# Side-chain swaps in a nanobody against glutaredoxin 2

The target is bacterial glutaredoxin 2: MGSTFLILYSKPGCHLCEGLQEKLTQVNQPKFILEIRDITTREDWFAVYQYEIPVLCQKLQDREKPLPRLSPRASVKQLEQMLQKYLI

The starting nanobody is: EVQLVESGGGLVQPGRSLTLSCAASGFITDDDAMGWYRQAPGKQRELVAAIRRGRPYYADSVKGRFTISRDNAKNSIYLQMNSLRPEDTALYYCAAYTFGDDIRTYWGQGTQVTVSS

Co-folded model of the target and the binder:
Amino acid sequence: MGSTFLILYSKPGCHLCEGLQEKLTQVNQPKFILEIRDITTREDWFAVYQYEIPVLCQKLQDREKPLPRLSPRASVKQLEQMLQKYLI
Amino acid sequence: EVQLVESGGGLVQPGRSLTLSCAASGFITDDDAMGWYRQAPGKQRELVAAIRRGRPYYADSVKGRFTISRDNAKNSIYLQMNSLRPEDTALYYCAAYTFGDDIRTYWGQGTQVTVSS
């Protein structure tokens, strides 16, 4: 059984990004490994994502699958339900 | 799938200009990002310029000298490189980020630009 990898595109000072990251740390199921990508450290991430963050994706071997955006007011339980439904 | 084909590279003297072209095949929309990267021997690939929704982005090292443009009707992007310097010598790659059901990155095979006396 392989590990599940998530990517969160983010930057320092993005309050919506920080809120989502905090909720992700509280998720019990499903299990995943989270990579935080600070778009200010890579010009290509900045060029592509600067108006889109936070962006949460599942990292697959040859692609990234964007996950649905949830309301900033969504609960950790709602986040868990979304992950259980959309992770492949 | 998307295929990218670069052209326009060559050997030029410092101070001269070149225009690179990249033609995309497959489905690409204005919401997708396209751009140019370069890689000199022994160095990491670096972004040169990108464009998405008509908004260009340039690396600091090329601002004021290079201009990216996009022709949606021809499914192509261009890089006008003016005032070329020896440090611009590199293999230049076209790249596309497509935002469909999945985010995918596509790369061309590259076109060589050599700036030398």
């Amino acid at each position: 059984m392989g590990s599940t990898f998530l990517i969160l595109y983010s930057k320092p000072g993005c309050h919506l990004c920080e809120g989502l990251q905090e909720k992700l740390t509280q998720v019990n199921q499903p299990k995943f490994i989270l990579e935080i990508r600070d778009i200010t450290t890579r010009e290509d991430w900045f060029a592509v994502y600067q108006y889109e963050i936070p962006v949460l994706c599942q990292k697959l071997q040859d692609r990234e699958k964007p996950l649905p955006r949830l309301s900033p007011r969504a609960s950790v339980k709602q986040l868990e339900q979304m992950l259980q439904k959309y992770l492949i | 799938e998307v295929q990218l084909v670069e052209s326009g590279g060559g050997l030029v003297q410092p101070g001269r200009s070149l225009t690179l072209s990249c033609a995309a095949s497959g489905f690409i929309t204005d919401d997708d990002a396209m751009g140019w990267y370069r890689q000199a021997p022994g160095k990491q690939r670096e972004l040169v310029a990108a464009i998405r929704r008509g908004r260009p982005y340039y690396a600091d090292s090329v601002k004021g000298r290079f201009t990216i443009s996009r022709d949606n009707a021809k499914n192509s992007i261009y890089l006008q490189m003016n005032s070329l310097r020896p440090e611009d010598t590199a293999l230049y790659y076209c790249a596309a980020y497509t935002f469909g059901d999945d985010i995918r990155t596509y790369w061309g095979q590259g076109t060589q630009v050599t700036v030398s006396s």

All structures here are computer models, and every binding effect is predicted from them rather than measured.

## CDR3 and CDR2 around target Val48 and Glu52

Trial 1 swaps the nanobody's Tyr97 to Trp in CDR3 (numbering is sequential along each chain), and is predicted to be neutral. Both rings rest against target Val48, but only tyrosine hydrogen-bonds to target Asp44, so that bond seems dispensable. The starting design remains the parent sequence, the best so far.

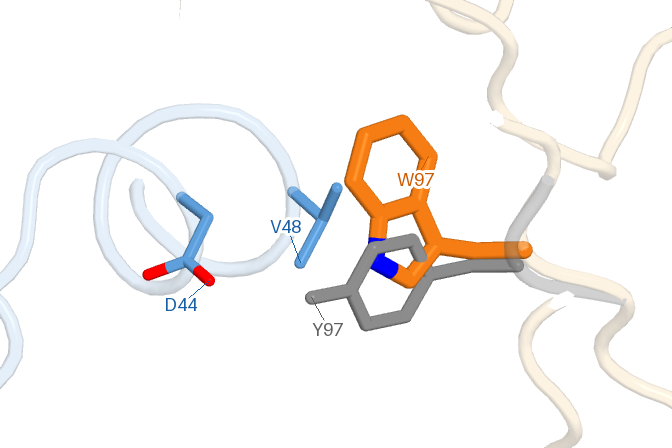
Tyr97 to Trp, with the old side chain gray, the new one orange, and target Asp44 and Val48 blue. In every panel, a dashed line is a polar contact in that particular model; only those that persist from model to model count as bonds in the text.

Trial 2 pairs Arg53 to Tyr in CDR2 with Ile103 to Glu in CDR3, and computed binding goes down sharply. Arg53 normally forms a salt bridge with target Glu52, while Ile103 lies against target Glu64 and Pro66. The variant has no reliable modelled position, but losing the bridge or placing an acid near Glu64 could each be costly.

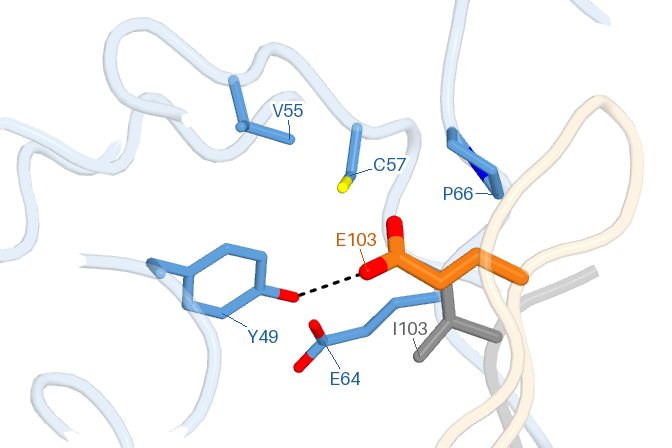
Ile103 to Glu beside target Tyr49, Glu64 and Pro66.

In trial 3, Arg52 to Trp in CDR2 is expected to hurt badly. The arginine hydrogen-bonds to the backbone of target Val48 and pairs with target Glu52. No convincing complex emerges with tryptophan, perhaps because a bulky, uncharged ring cannot fill these roles.

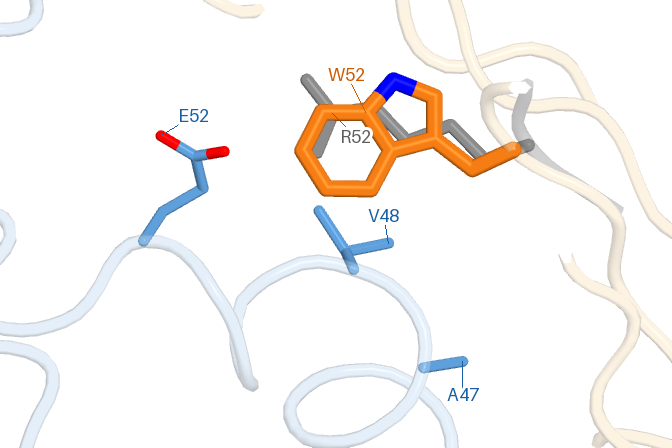
Arg52 to Trp near target Ala47, Val48 and Glu52.

## The target strand at Arg63 and helix at Ala47

Trial 4 swaps Asp102 to Phe in CDR3, and the modelled interaction gets much stronger. Aspartate forms a salt bridge with target Arg63, whereas phenylalanine nestles among target Leu60, Arg63, Lys65 and Ile88. Arginine and lysine have long hydrocarbon stems, so covering this patch plausibly outweighs pairing charges. Elsewhere, binder Tyr57 gains a hydrogen bond to target Glu43, and Tyr97 leaves target Val48. Phe102 joins the parent sequence.

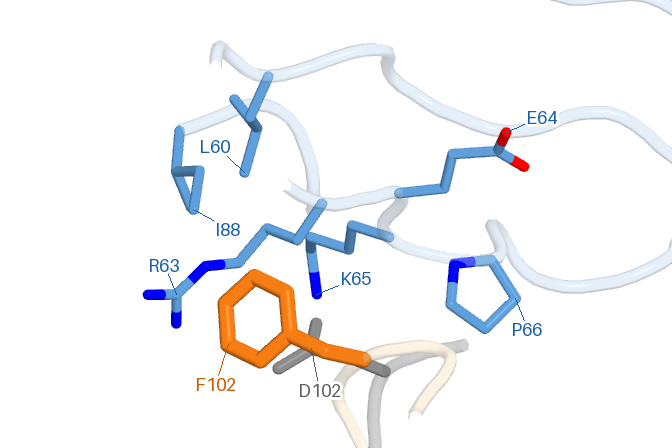
Asp102 to Phe among target Leu60, Arg63, Lys65 and Ile88.

Trial 5, combining Tyr57 to Trp in CDR2 with Ile103 to Tyr, is predicted to bind far worse. Trp57 loses the hydrogen bond to target Glu43 and the contact with target Phe46, and binder Arg52 and Arg55 lose contacts with target Glu52. Tyr103 newly reaches target Tyr49 and Cys57, but the extra packing apparently does not compensate.

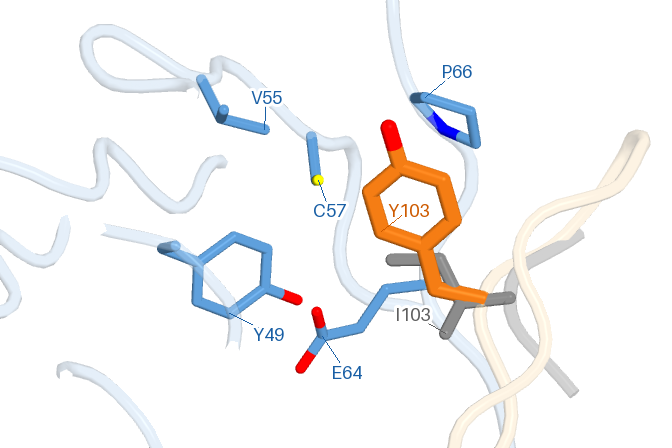
Ile103 to Tyr with target Tyr49, Cys57, Glu64 and Pro66.

Computed binding holds roughly steady in trial 6, Arg55 to Gly in CDR2. Glycine gives up a salt bridge to target Glu52 and most of the contact with target Tyr51, suggesting that these add little. The parent sequence keeps Arg55.

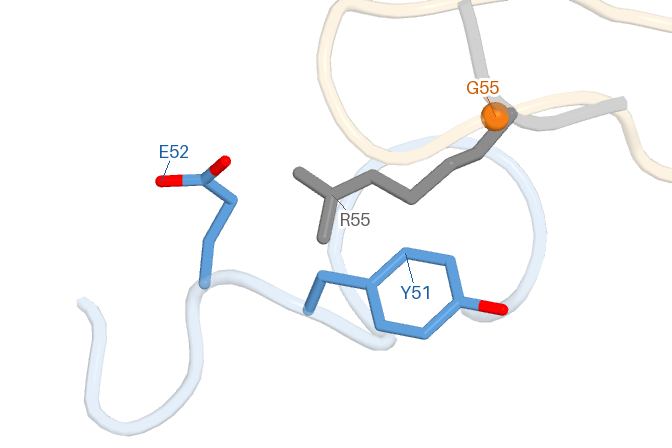
Arg55 to Gly beside target Tyr51 and Glu52.

Trial 7 couples Ala33 to Leu in CDR1 with Ile103 to Leu, and is predicted to be strongly deleterious. In the parent sequence, Ala33 just grazes target Val48, and Ile103 shares a backbone hydrogen bond with target Glu64. The variant cannot be placed reliably, so crowding at 33 and altered branching at 103 remain guesses.

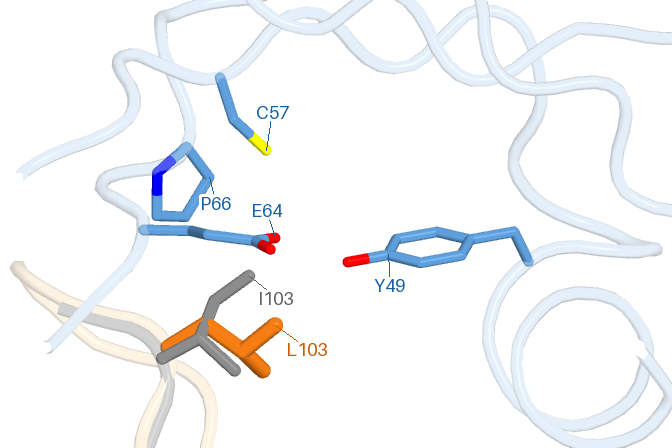
Ile103 to Leu near target Tyr49, Cys57, Glu64 and Pro66.

With Phe102 to Glu in trial 8, the modelled interaction gets much weaker. The ring that covers target Leu60 and Ile88 is gone, and no dependable arrangement is found. A carboxylate probably suits those nonpolar side chains poorly, despite the positive charges nearby.

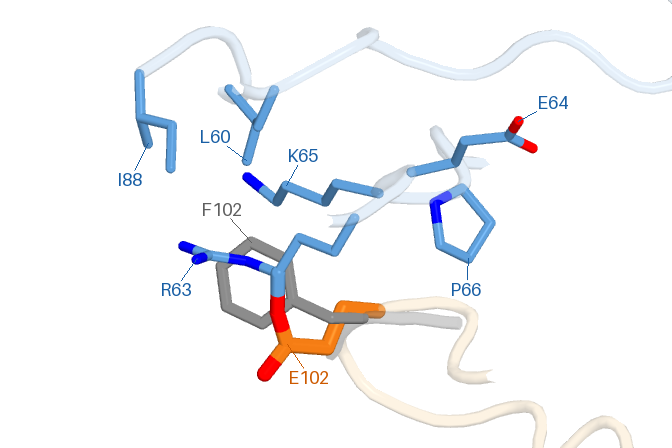
Phe102 to Glu among target Leu60, Arg63, Lys65 and Ile88.

Trial 9 makes Tyr57 to Arg together with Phe102 to Glu, and computed binding goes down steeply. Arg57 forms a salt bridge with target Glu43, but Glu102 finds no lasting partner. The nanobody shifts, and its Arg53 and Arg55 lose their bridges to target Glu52 while Arg52 gains one. Glu102 could explain the drop alone, leaving the effect of Arg57 unknown.

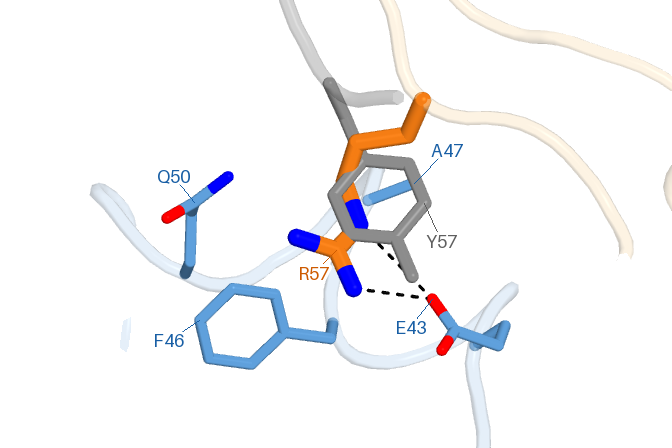
Tyr57 to Arg beside target Glu43, Phe46 and Ala47.

## Along CDR3, from target Val48 to Lys65

Trial 10 swaps Tyr97 to Leu and Asp101 to Glu, both in CDR3, and is predicted to bind far better. Leu97 restores the contact with target Val48 that tyrosine has lost, while residue 101 only skims target Lys65 and Pro66 before and after. Binder Arg55 loses its bridge to target Glu52. Nonpolar packing by leucine is a plausible explanation, but neither swap is tested alone. Both enter the parent sequence.

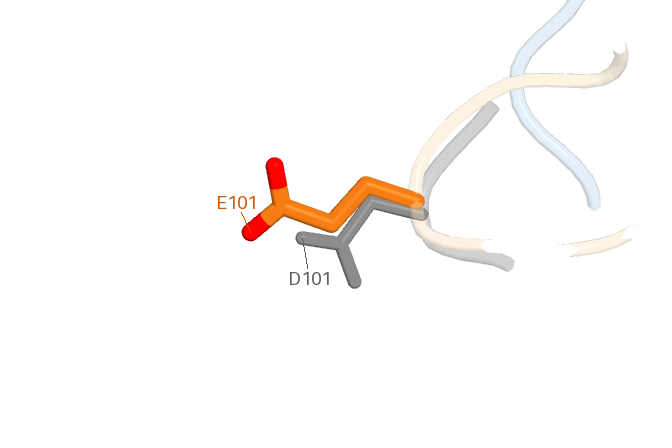
Asp101 to Glu, with no target residue close enough to be drawn.

Returning Phe102 to Asp in trial 11 is expected to hurt greatly. The salt bridge to target Arg63 reappears, but contacts with target Leu60, Lys65 and Ile88 vanish, as does the hydrogen bond from Tyr57 to target Glu43. This mirrors trial 4 and again suggests that packing matters more than charge here.

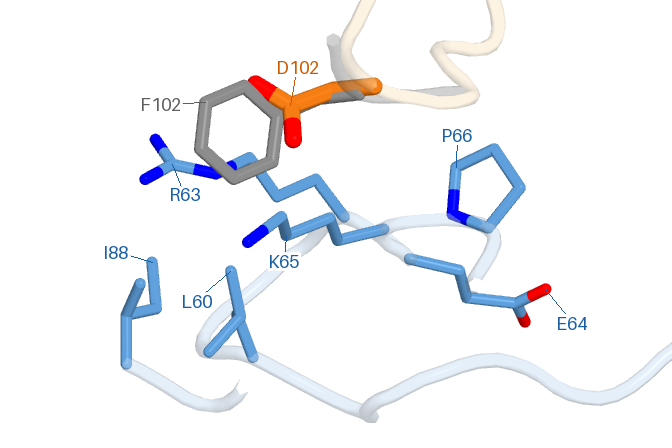
Phe102 to Asp with target Leu60, Arg63, Lys65 and Ile88.

## CDR1 and CDR2 at the end of the target helix

Trial 12, Arg52 to Asn, makes the modelled interaction much weaker. Asparagine keeps the hydrogen bond to the backbone of target Val48 but no longer reaches target Glu52, and Tyr57 loses its packing against target Glu43. Together with trial 3, this suggests that arginine's flexible reach or positive charge matters.

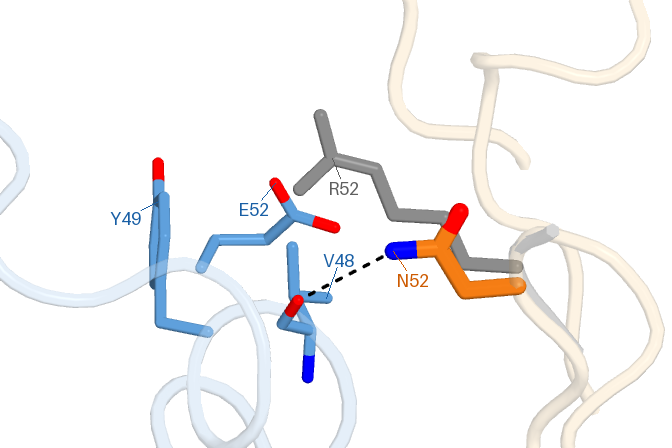
Arg52 to Asn near target Val48, Tyr49 and Glu52.

In trial 13, Ala33 to Tyr with Arg55 to Ser is predicted to be highly deleterious. Tyr33 presses against target Ala47 and Val48, Ser55 hardly reaches target Tyr51, and binder Phe99 comes away from target Tyr49. Since removing the Arg55 side chain is tolerated in trial 6, bulk at 33 is the likelier cause, though this is unproven.

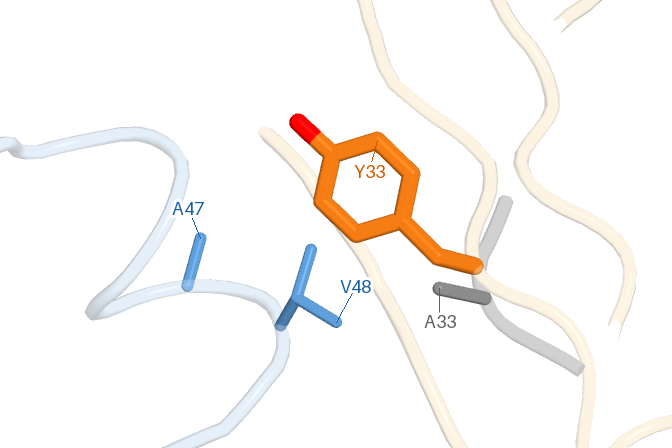
Ala33 to Tyr beside target Ala47 and Val48.

## CDR3 across the target helix and strand

Trial 14 tries Phe102 to Glu on the current parent sequence, and computed binding again goes far down. Without the ring against target Leu60 and Ile88, no trustworthy complex is modelled. Leu97 and Glu101 apparently cannot make up for it.

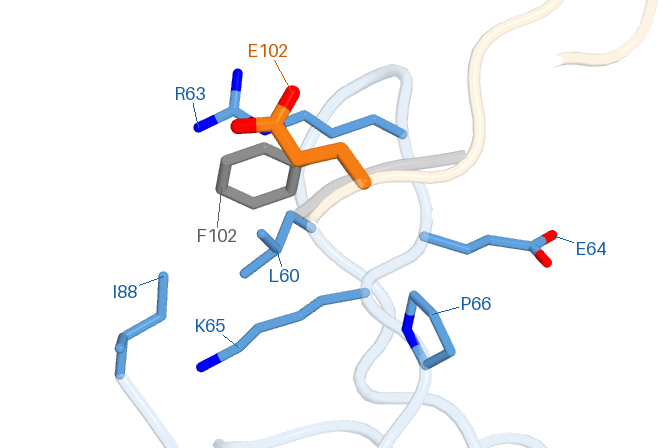
Phe102 to Glu near target Leu60, Arg63, Lys65 and Ile88.

Trial 15 swaps Leu97 to Arg and is predicted to bind worse, though by a smaller margin. Arginine gives up leucine's packing and only brushes target Val48 and Asp44. It forms no salt bridge with that acid, so it seems to trade a nonpolar contact for an unpaired charge.

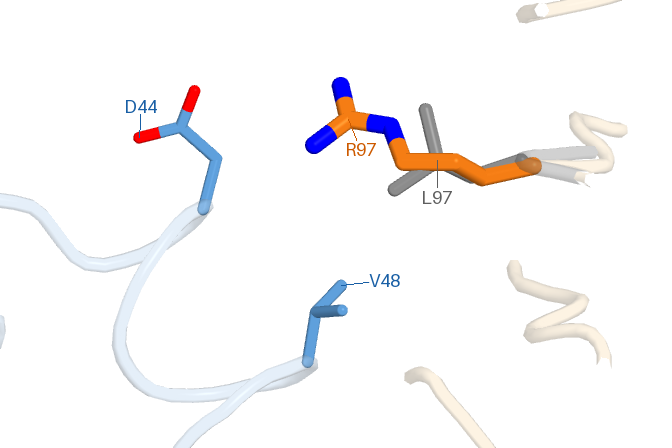
Leu97 to Arg beside target Asp44 and Val48.

Phe102 to Pro, in trial 16, is expected to hurt severely. Proline is nonpolar, but it is probably too small to span target Leu60 and Ile88 as phenylalanine does, and it may distort the loop. The modelled placement is too uncertain to tell.

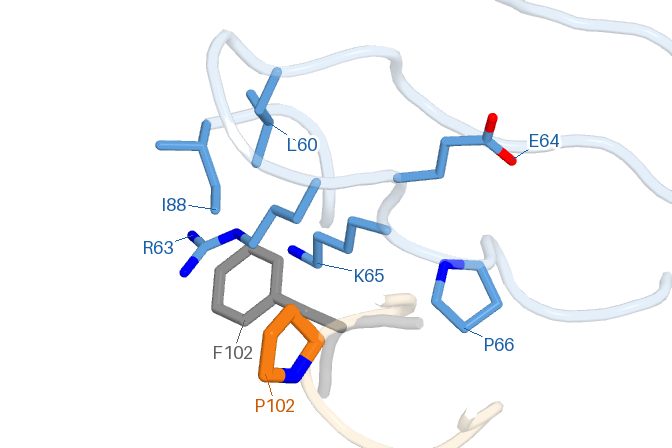
Phe102 to Pro among target Leu60, Arg63, Lys65 and Ile88.

Trial 17 combines Glu101 to Tyr with Phe102 to His, and the modelled interaction gets far weaker. Neither new residue can be positioned with confidence. Glu101 has little target contact to lose, so suspicion falls on the smaller, more polar ring at 102, although Tyr101 may contribute.

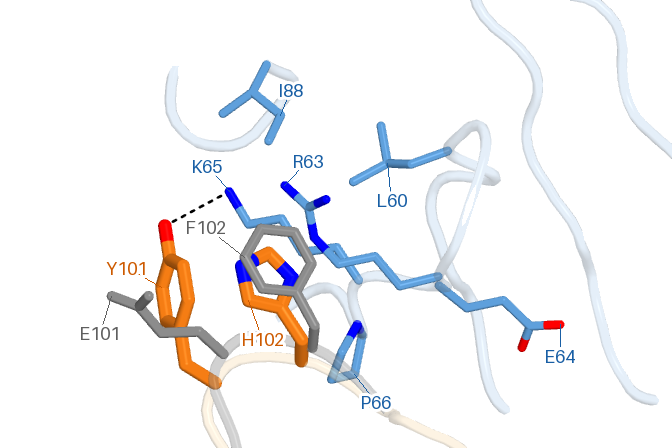
Glu101 to Tyr and Phe102 to His with target Leu60, Arg63, Lys65 and Pro66.

In trial 18, Arg53 to Tyr with Ile103 to Tyr is predicted to bind much worse. Tyr53 replaces the salt bridge to target Glu52 with a hydrogen bond, and binder Arg52 takes up a bridge instead. Tyr103 keeps the backbone bond to target Glu64 but trades packing there for target Cys57, while binder Tyr57 loses its bond to target Glu43. These mixed changes do not single out a cause.

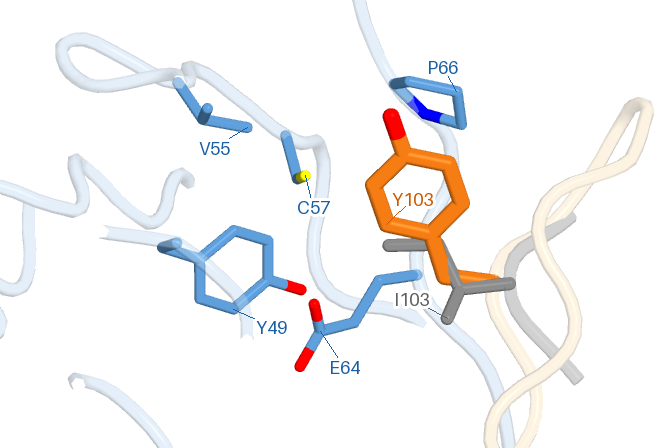
Ile103 to Tyr beside target Cys57, Glu64 and Pro66.

## The whole interface

The best design carries Tyr97 to Leu, Asp101 to Glu and Asp102 to Phe, and is predicted to bind far better than the start: EVQLVESGGGLVQPGRSLTLSCAASGFITDDDAMGWYRQAPGKQRELVAAIRRGRPYYADSVKGRFTISRDNAKNSIYLQMNSLRPEDTALYYCAALTFGEFIRTYWGQGTQVTVSS

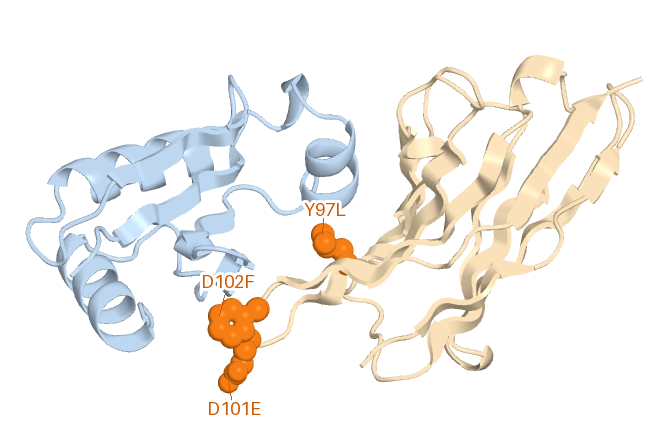
The final complex, with the target pale blue, the nanobody pale orange and the changed side chains as orange spheres.

The predictions most clearly favor a large nonpolar ring at binder position 102, where phenylalanine covers target Leu60, Arg63, Lys65 and Ile88. They also favor arginine at 52, reaching both the backbone of target Val48 and target Glu52. At 97, they prefer an uncharged side chain near target Val48, with leucine doing best in the company of Glu101. Position 55 appears more forgiving.

The favored design also keeps Arg53 paired with target Glu52, Tyr57 on the target helix at Glu43, and Ile103 along the target strand at Glu64, although these are changed only in paired swaps. Phe99, against target Val48 and Tyr49, is never varied.

The predictions argue against acids or proline at 102, arginine at 97, tryptophan or asparagine at 52 and, less certainly, bulk at 33. Along CDR3, they favor fitting the target's nonpolar surface over matching its nearest charge.